# Tuning a minibinder against a PQQ synthesis protein

The target is bifunctional coenzyme PQQ synthesis protein C/D from Pseudonocardiaceae, or possibly one domain of it. Its binding site spans several strands, with neighboring loops and helices, and mixes nonpolar patches with charged side chains.

Target sequence: MAKPKLRTGVRLTYDRTRETHVLLFPEGVLVPNATAAAVLGLCDGEATVEEITASLGERYSGVRTQEVVALLEKLADRQVVRWT

The starting minibinder has 93 residues: SAEERYLRLARESMAFAKRQGMTLGQAIEKILAEVAQLAFGDHSKDAVIMVPVQGDEVSDELIDSVAEAANYSEEEKRELRRIARRIMPRVAQ

Co-folded model of the target and the binder:
Amino acid sequence: MAKPKLRTGVRLTYDRTRETHVLLFPEGVLVPNATAAAVLGLCDGEATVEEITASLGERYSGVRTQEVVALLEKLADRQVVRWT
Amino acid sequence: SAEERYLRLARESMAFAKRQGMTLGQAIEKILAEVAQLAFGDHSKDAVIMVPVQGDEVSDELIDSVAEAANYSEEEKRELRRIARRIMPRVAQ
Repeated sequence: MAKPKLRTGVRLTYDRTRETHVLLFPEGVLVPNATAAAVLGLCDGEATVEEITASLGERYSGVRTQEVVALLEKLADRQVVRWT
Repeated sequence: SAEERYLRLARESMAFAKRQGMTLGQAIEKILAEVAQLAFGDHSKDAVIMVPVQGDEVSDELIDSVAEAANYSEEEKRELRRIARRIMPRVAQ
């Protein structure tokens, strides 16, 4: 089963003044919403998409695997995330 | 006022960007994404707002790419352009 991992050179950082996460990568920046930031924080190459979804489901309602997959596919297309 | 809130947000985000060593384009994209959320609310409760970077200048193309990544309507894109044109020159000084 696929295990997403942030690519080398990608940093998830926190802007305390704005109270928002910022994902920095060589070709750009992403300002994720709370759910996306939580997904990205779990992209360590060890958790499957199903495990990530289950973890988020403990804190957020309505999180579905296909939405997490769709997010990760977009991020993989941008070379922010890779599948291990 | 709304403009004063946007300008304060933009200045705070520019200060963060300078501390992080972000390019001007990265800073502008962060600012535009945050201003859009303040102006129009969060469009994706269950999805991610993607903000692509296309350059180091504030341009209609950059503003449009932020709006497209966040799935904003054409009316919201026009309003974002208007807001950006009013605040970004003052932040760049």

Every structure and effect described here comes from a computed prediction of the interface, not from measurement. Each design mutates the incumbent, the best binder so far. Residues belong to the binder unless marked as the target's.

## 1. Gln20 to Ile

Problem: Gln20, in helix 1, hydrogen bonds to target Arg11. Can isoleucine take its place?

Solution: The calculation strongly disfavors it and finds no reliable binding arrangement. Isoleucine's side chain cannot hydrogen bond, which is a likely cause.

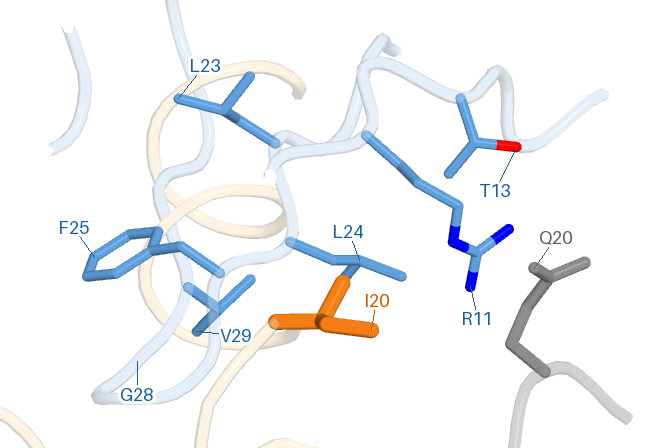
Gln20 to Ile on the earlier pose, with the old side chain gray, the new one orange, and target residues including Arg11 and Thr13 blue. Dashes in these pictures mark polar contacts in a single prediction; the description keeps to bonds found in a majority of the models.

## 2. Glu29 to Asp

Problem: Glu29, in helix 2, rests against target Val29. What happens with a shorter acid?

Solution: Aspartate is strongly disfavored, leaving the binder's placement uncertain. It may offer the target's valine too little nonpolar surface.

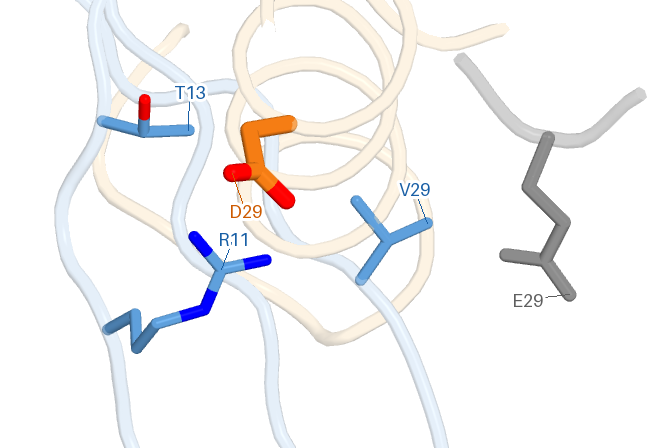
Glu29 to Asp on the earlier pose, near target Val29.

## 3. Ala47 to Val

Problem: Ala47, in a loop, grazes target Asn33. Does a larger side chain suit this spot?

Solution: The design is strongly disfavored, and no dependable complex emerges. Branched valine may crowd the loop or restrict its backbone.

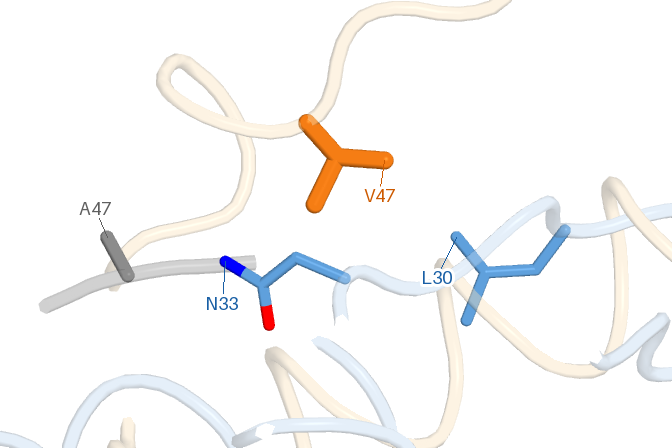
Ala47 to Val on the earlier pose, with target Leu30 and Asn33.

## 4. Asp46 to Phe

Problem: Loop residue Asp46 has no consistent target contact. What does an aromatic ring do here?

Solution: Phenylalanine is strongly disfavored, and the binder cannot be placed with confidence. The starting contacts do not explain why.

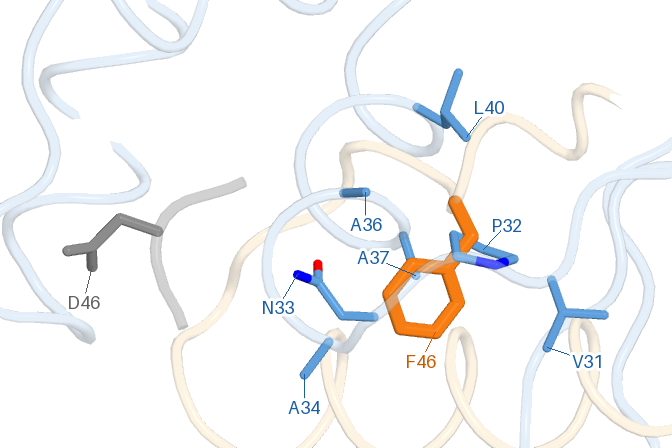
Asp46 to Phe on the earlier pose, with target Pro32 and Asn33.

## 5. Glu12 to Tyr, Lys30 to His, Lys45 to Gln

Problem: Glu12, in helix 1, touches target Thr17 and forms a salt bridge with target Arg18. Lys30, in helix 2, pairs with target Asp15 and touches target Val22, while loop residue Lys45 brushes target Asn33. Can all three charges be replaced?

Solution: The calculation strongly disfavors the trio and gives no trustworthy pose. Losing two salt bridges is a plausible cause, though no single mutation can be blamed.

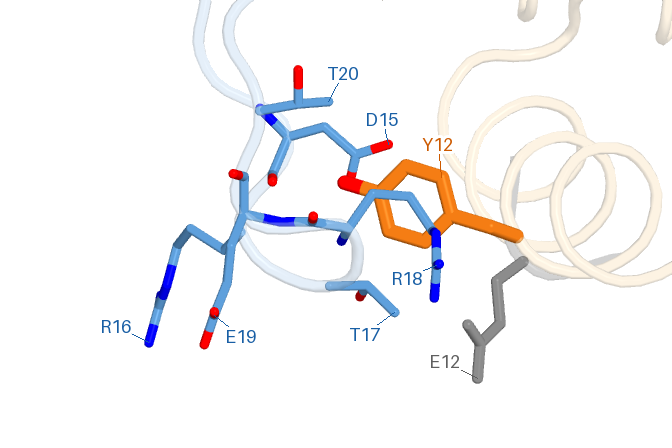
Glu12 to Tyr on the earlier pose, near target Thr17 and Arg18.

## 6. Leu9 to Val, Lys30 to Tyr, Ala33 to Ile

Problem: Leu9, in helix 1, leans on target Arg18. In helix 2, Lys30 meets target Asp15 and Val22, and Ala33 meets target Val31. How does reshaping these contacts fare?

Solution: This design is favored and becomes the incumbent. Val9 and Ile33 keep the same partners, while Tyr30 hydrogen bonds to target Asp15 and covers target Val22, Val29 and Val31. Glu34 also no longer sits near the like charge of target Asp15. Fuller burial of the valine patch probably helps, but the mutations are not tested separately.

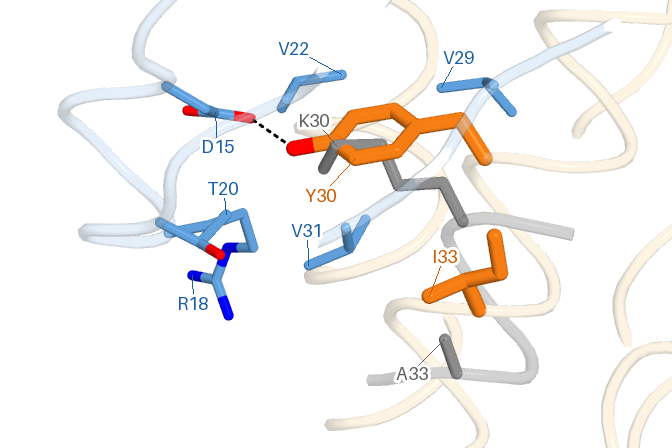
Lys30 to Tyr and Ala33 to Ile, with target Asp15, Val22, Val29 and Val31.

## 7. Leu38 to Glu, Ala47 to Gly

Problem: Leu38, in helix 2, lacks a steady target partner, and Ala47 now skims target Ala36 and Leu71. What comes of adding a charge and removing a methyl group?

Solution: The calculation favors the pair, and both carry forward. Glu38 and Glu34 form salt bridges with target Arg18, and Gly47 makes a backbone hydrogen bond with target Asn33. Charge pairing, a closer loop approach or both could be responsible.

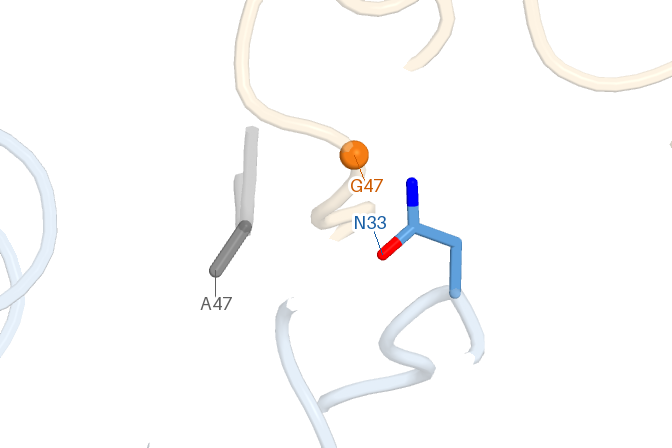
Ala47 to Gly beside target Asn33, with the old binder laid onto the new pose.

## 8. Glu34 to Met, Met50 to Glu, Ile87 to Val

Problem: Glu34, in helix 2, contacts target Arg18 and Thr20. Met50, on the binder's strand, nestles among target Phe25, Leu30, Lys74, Leu75 and Arg78, while Ile87, in helix 4, has no lasting target contact. Does changing all three matter?

Solution: The calculation is indifferent, so the incumbent stays. Met34 gives up a salt bridge but reaches target Val31. Glu50 loses target Lys74 and Leu75 but pairs with target Arg78. These trades may cancel.

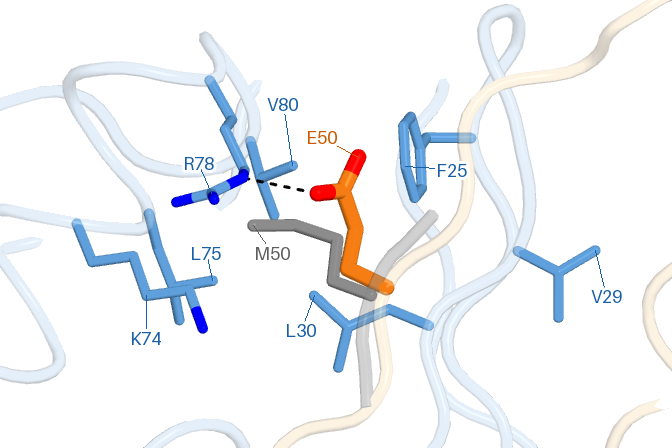
Met50 to Glu, with target Phe25, Leu30 and Arg78.

## 9. Ser13 to Ala

Problem: Ser13, in helix 1, only just reaches target Arg18. Is its hydroxyl needed?

Solution: Alanine is neither favored nor disfavored, and is not kept. It makes no steady target contact, suggesting that the serine's light touch contributes little.

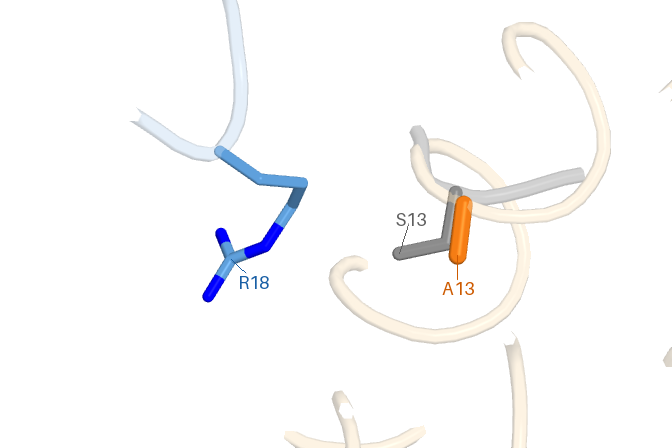
Ser13 to Ala, near target Arg18.

## 10. Ser13 to Thr, Phe16 to Glu, Tyr30 to Glu

Problem: Ser13 brushes target Arg18, and Phe16, also in helix 1, lies across target Thr13, Tyr14, Asp15 and Val22. Tyr30 spans the target's Asp15 and valine patch. Can a threonine and two acids substitute?

Solution: They are strongly disfavored, with no convincing complex. The likely trouble is losing two packed rings while placing negative charges near target Asp15.

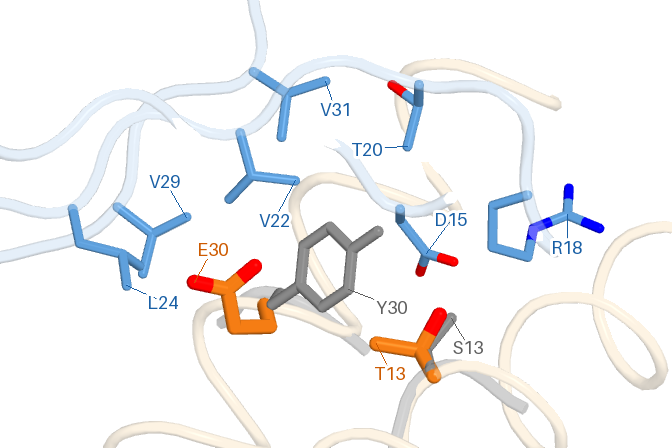
Tyr30 to Glu and Ser13 to Thr on the earlier pose, with target Asp15, Arg18 and Val22.

## 11. Met22 to Leu, Tyr30 to Glu

Problem: Loop residue Met22 touches target Leu24, and Tyr30 bonds to target Asp15. How does Glu30 fare alongside Leu22, with Phe16 intact?

Solution: The calculation strongly disfavors this pair too, leaving the pose unresolved. Suspicion falls on the shared Glu30, although it is never tested alone.

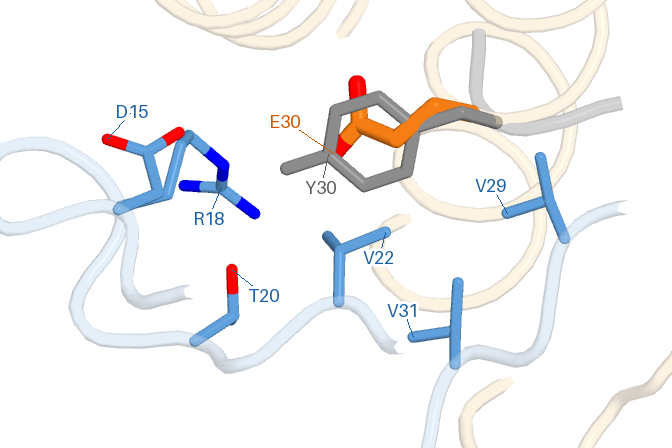
Tyr30 to Glu, with target Asp15, Val22 and Val31.

## 12. Ser13 to Gln, Gln26 to Leu

Problem: Ser13 grazes target Arg18. Gln26, in helix 2, hydrogen bonds to the backbone of target Phe25 and touches target Val29. What follows from replacing both?

Solution: The design is strongly disfavored. Gln13 lies against target Arg18, which loses its salt bridge to Glu12, and Leu26 touches only target Gly28. Either lost polar link could matter.

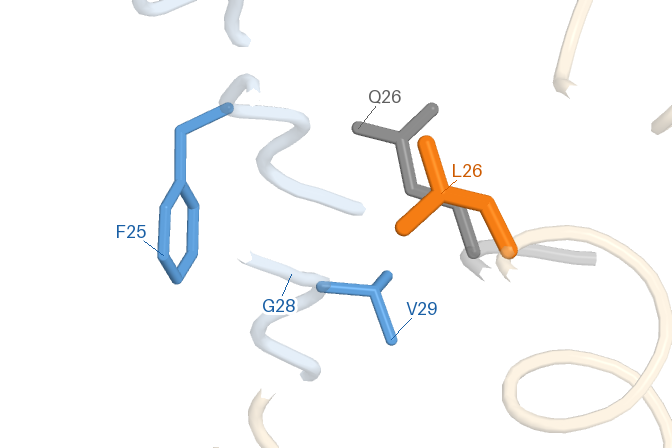
Gln26 to Leu, with target Phe25, Gly28 and Val29.

## 13. Val9 to Tyr

Problem: Val9 sits against target Arg18. Does a ring serve better?

Solution: Tyrosine is disfavored by the calculation. It still touches that arginine, but the salt bridges from Glu34 and Glu38 disappear, perhaps because its bulk redirects their partner.

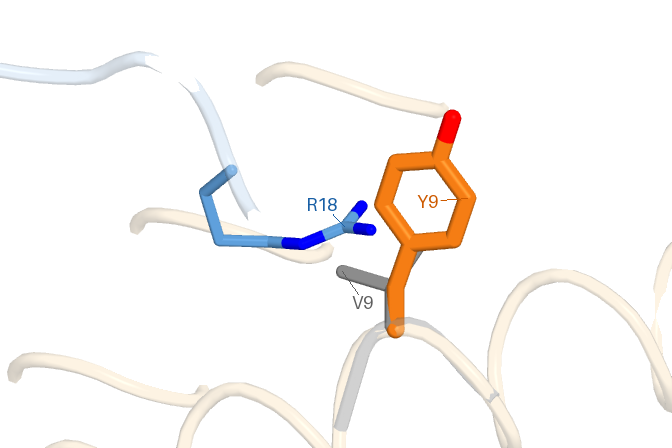
Val9 to Tyr, beside target Arg18.

## 14. Phe16 to His, Gln20 to Tyr, Ile33 to Val

Problem: Phe16 covers target Thr13 through Asp15 and Val22, Gln20 bonds to target Arg11, and Ile33 meets target Val31. How do these substitutions fare together?

Solution: The combination is disfavored. His16 hydrogen bonds to target Thr13 but leaves target Val22, Tyr20 keeps only the backbone bond to target Arg11, and Val33 retains its partner. Thinner packing and the missing side-chain bond may outweigh the gain.

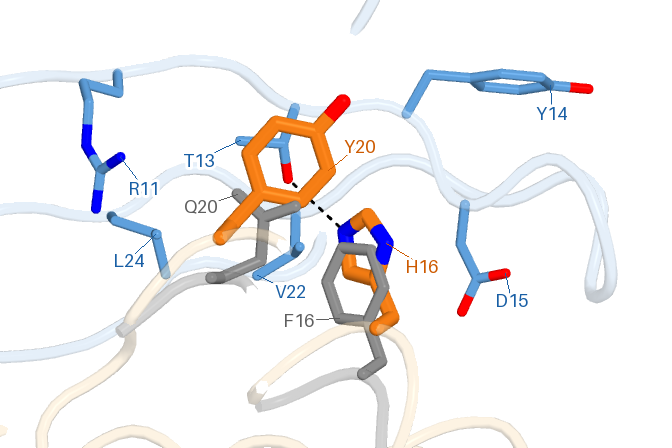
Phe16 to His and Gln20 to Tyr, with target Arg11, Thr13 and Val22.

## 15. Gln20 to Thr, Ile33 to Val

Problem: Gln20 engages target Arg11 and Thr13, while Ile33 rests on target Val31. Will shorter side chains do?

Solution: The calculation disfavors them. Thr20 holds only the backbone bond to target Arg11. Val33 keeps its contact, but Tyr30 again loses target Val29. Reduced reach at either position may be responsible.

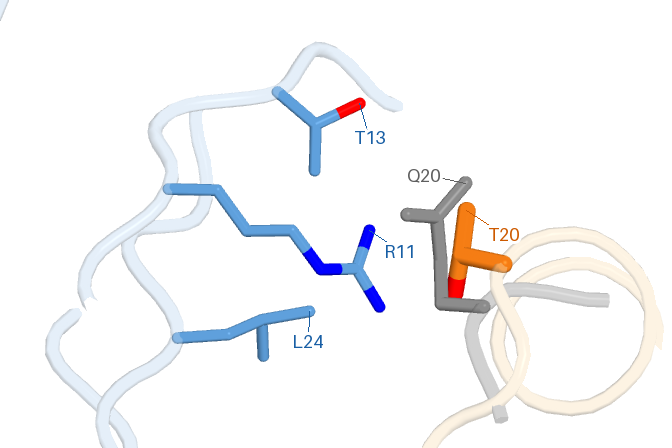
Gln20 to Thr, with target Arg11 and Thr13.

## 16. Glu34 to Met, Met50 to Ile

Problem: Glu34 pairs with target Arg18, and Met50 fills the pocket around target Phe25 and Leu75. What if methionine and isoleucine take over?

Solution: The result is about even, and the incumbent remains. Met34 again trades its salt bridge for target Val31, while Ile50 retains target Phe25, Leu30 and Arg78. Both positions appear tolerant.

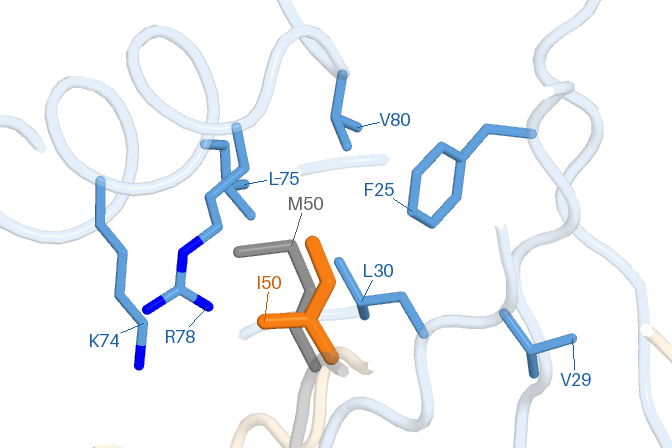
Met50 to Ile, with target Phe25, Leu30 and Arg78.

## 17. Glu12 to Leu, Gln20 to Trp

Problem: Glu12 and Gln20 make polar links to target Arg18 and Arg11, respectively. Can hydrophobic residues stand in?

Solution: This design is strongly disfavored, with no reliable placement. Neither replacement offers an arginine a side-chain oxygen, which may explain the result.

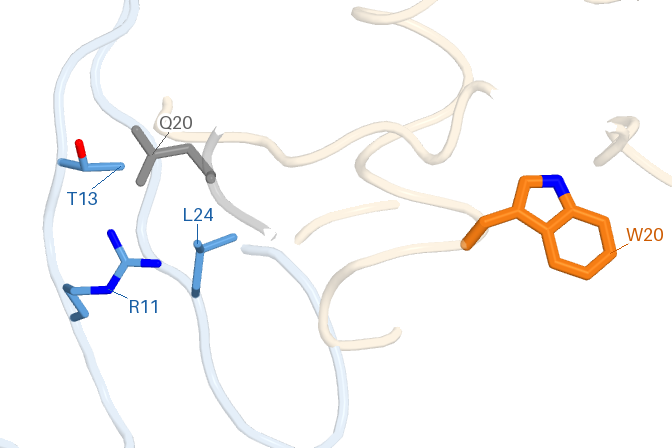
Gln20 to Trp on the earlier pose, with target Arg11 and Thr13.

## 18. Met22 to Tyr

Problem: Met22 lies against target Leu24. How does an aromatic side chain compare?

Solution: It is disfavored. Tyr22 touches both target Leu24 and Val22, but Phe16 and Gln20 lose their packing against target Thr13, suggesting that the ring displaces its neighbors.

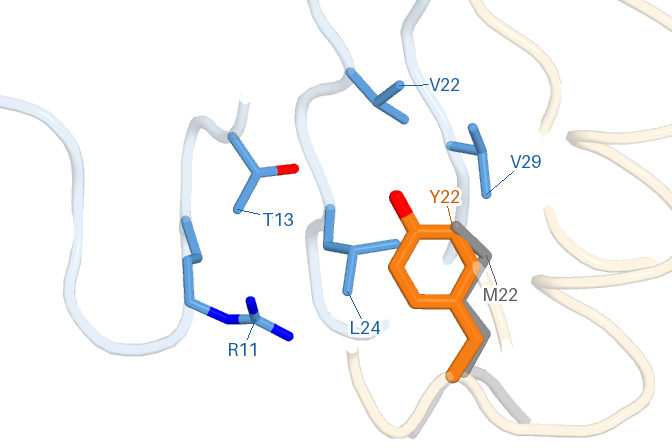
Met22 to Tyr, with target Thr13, Val22 and Leu24.

## 19. Glu29 to Val

Problem: Glu29 now only skims target Gly28 and Val29. What does a small nonpolar residue do here?

Solution: The calculation favors valine, making this design the incumbent. The binder's Val29 settles against the target's Val29, probably a better match for that nonpolar surface than an acid.

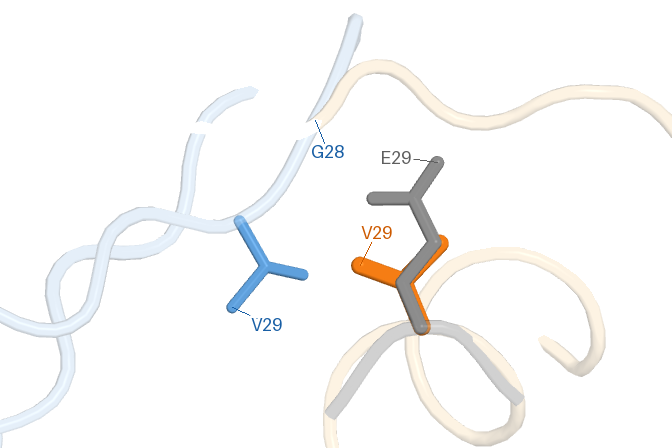
Glu29 to Val, with target Gly28 and Val29.

## What this target wants

Design 19 is the best overall, strongly favored over the start by the calculation. It carries Val9, Val29, Tyr30, Ile33, Glu38 and Gly47.

Final sequence: SAEERYLRVARESMAFAKRQGMTLGQAIVYILIEVAQEAFGDHSKDGVIMVPVQGDEVSDELIDSVAEAANYSEEEKRELRRIARRIMPRVAQ

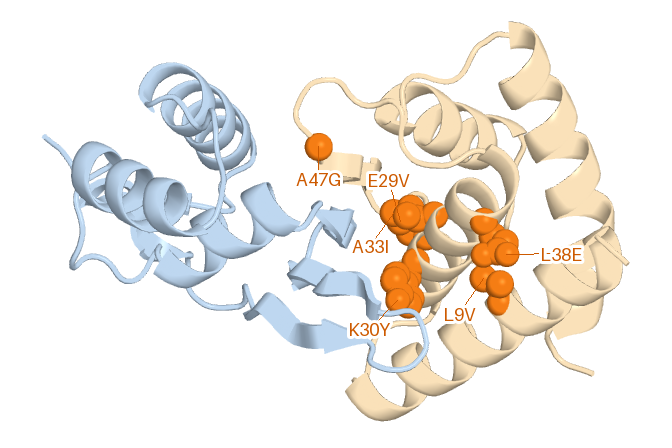
The final complex, with the target pale blue, the binder pale orange, and side chains that differ from the start as orange spheres.

The predictions favor covering the target's Val22, Val29 and Val31 with aromatic and nonpolar side chains, here Phe16, Val29, Tyr30 and Ile33. Around that core they favor polar partners: Gln20 for target Arg11, Gln26 for the backbone of target Phe25, the Tyr30 hydroxyl for target Asp15, and acids near target Arg18.

Gly47, Ile49, Val51 and Val53 hydrogen bond to the target backbone to backbone. At the start of this stretch, the predictions prefer a very small residue at 47 and aspartate over phenylalanine at 46, which pairs with target Lys74 in the final model. Positions 34 and 50 seem more forgiving.

For predicted binding, avoid tyrosine at 9 or 22, valine at 47 and acids at 29. Designs that put acids near target Asp15, or give up the side-chain hydrogen bonds of Gln20 or Gln26, are also disfavored.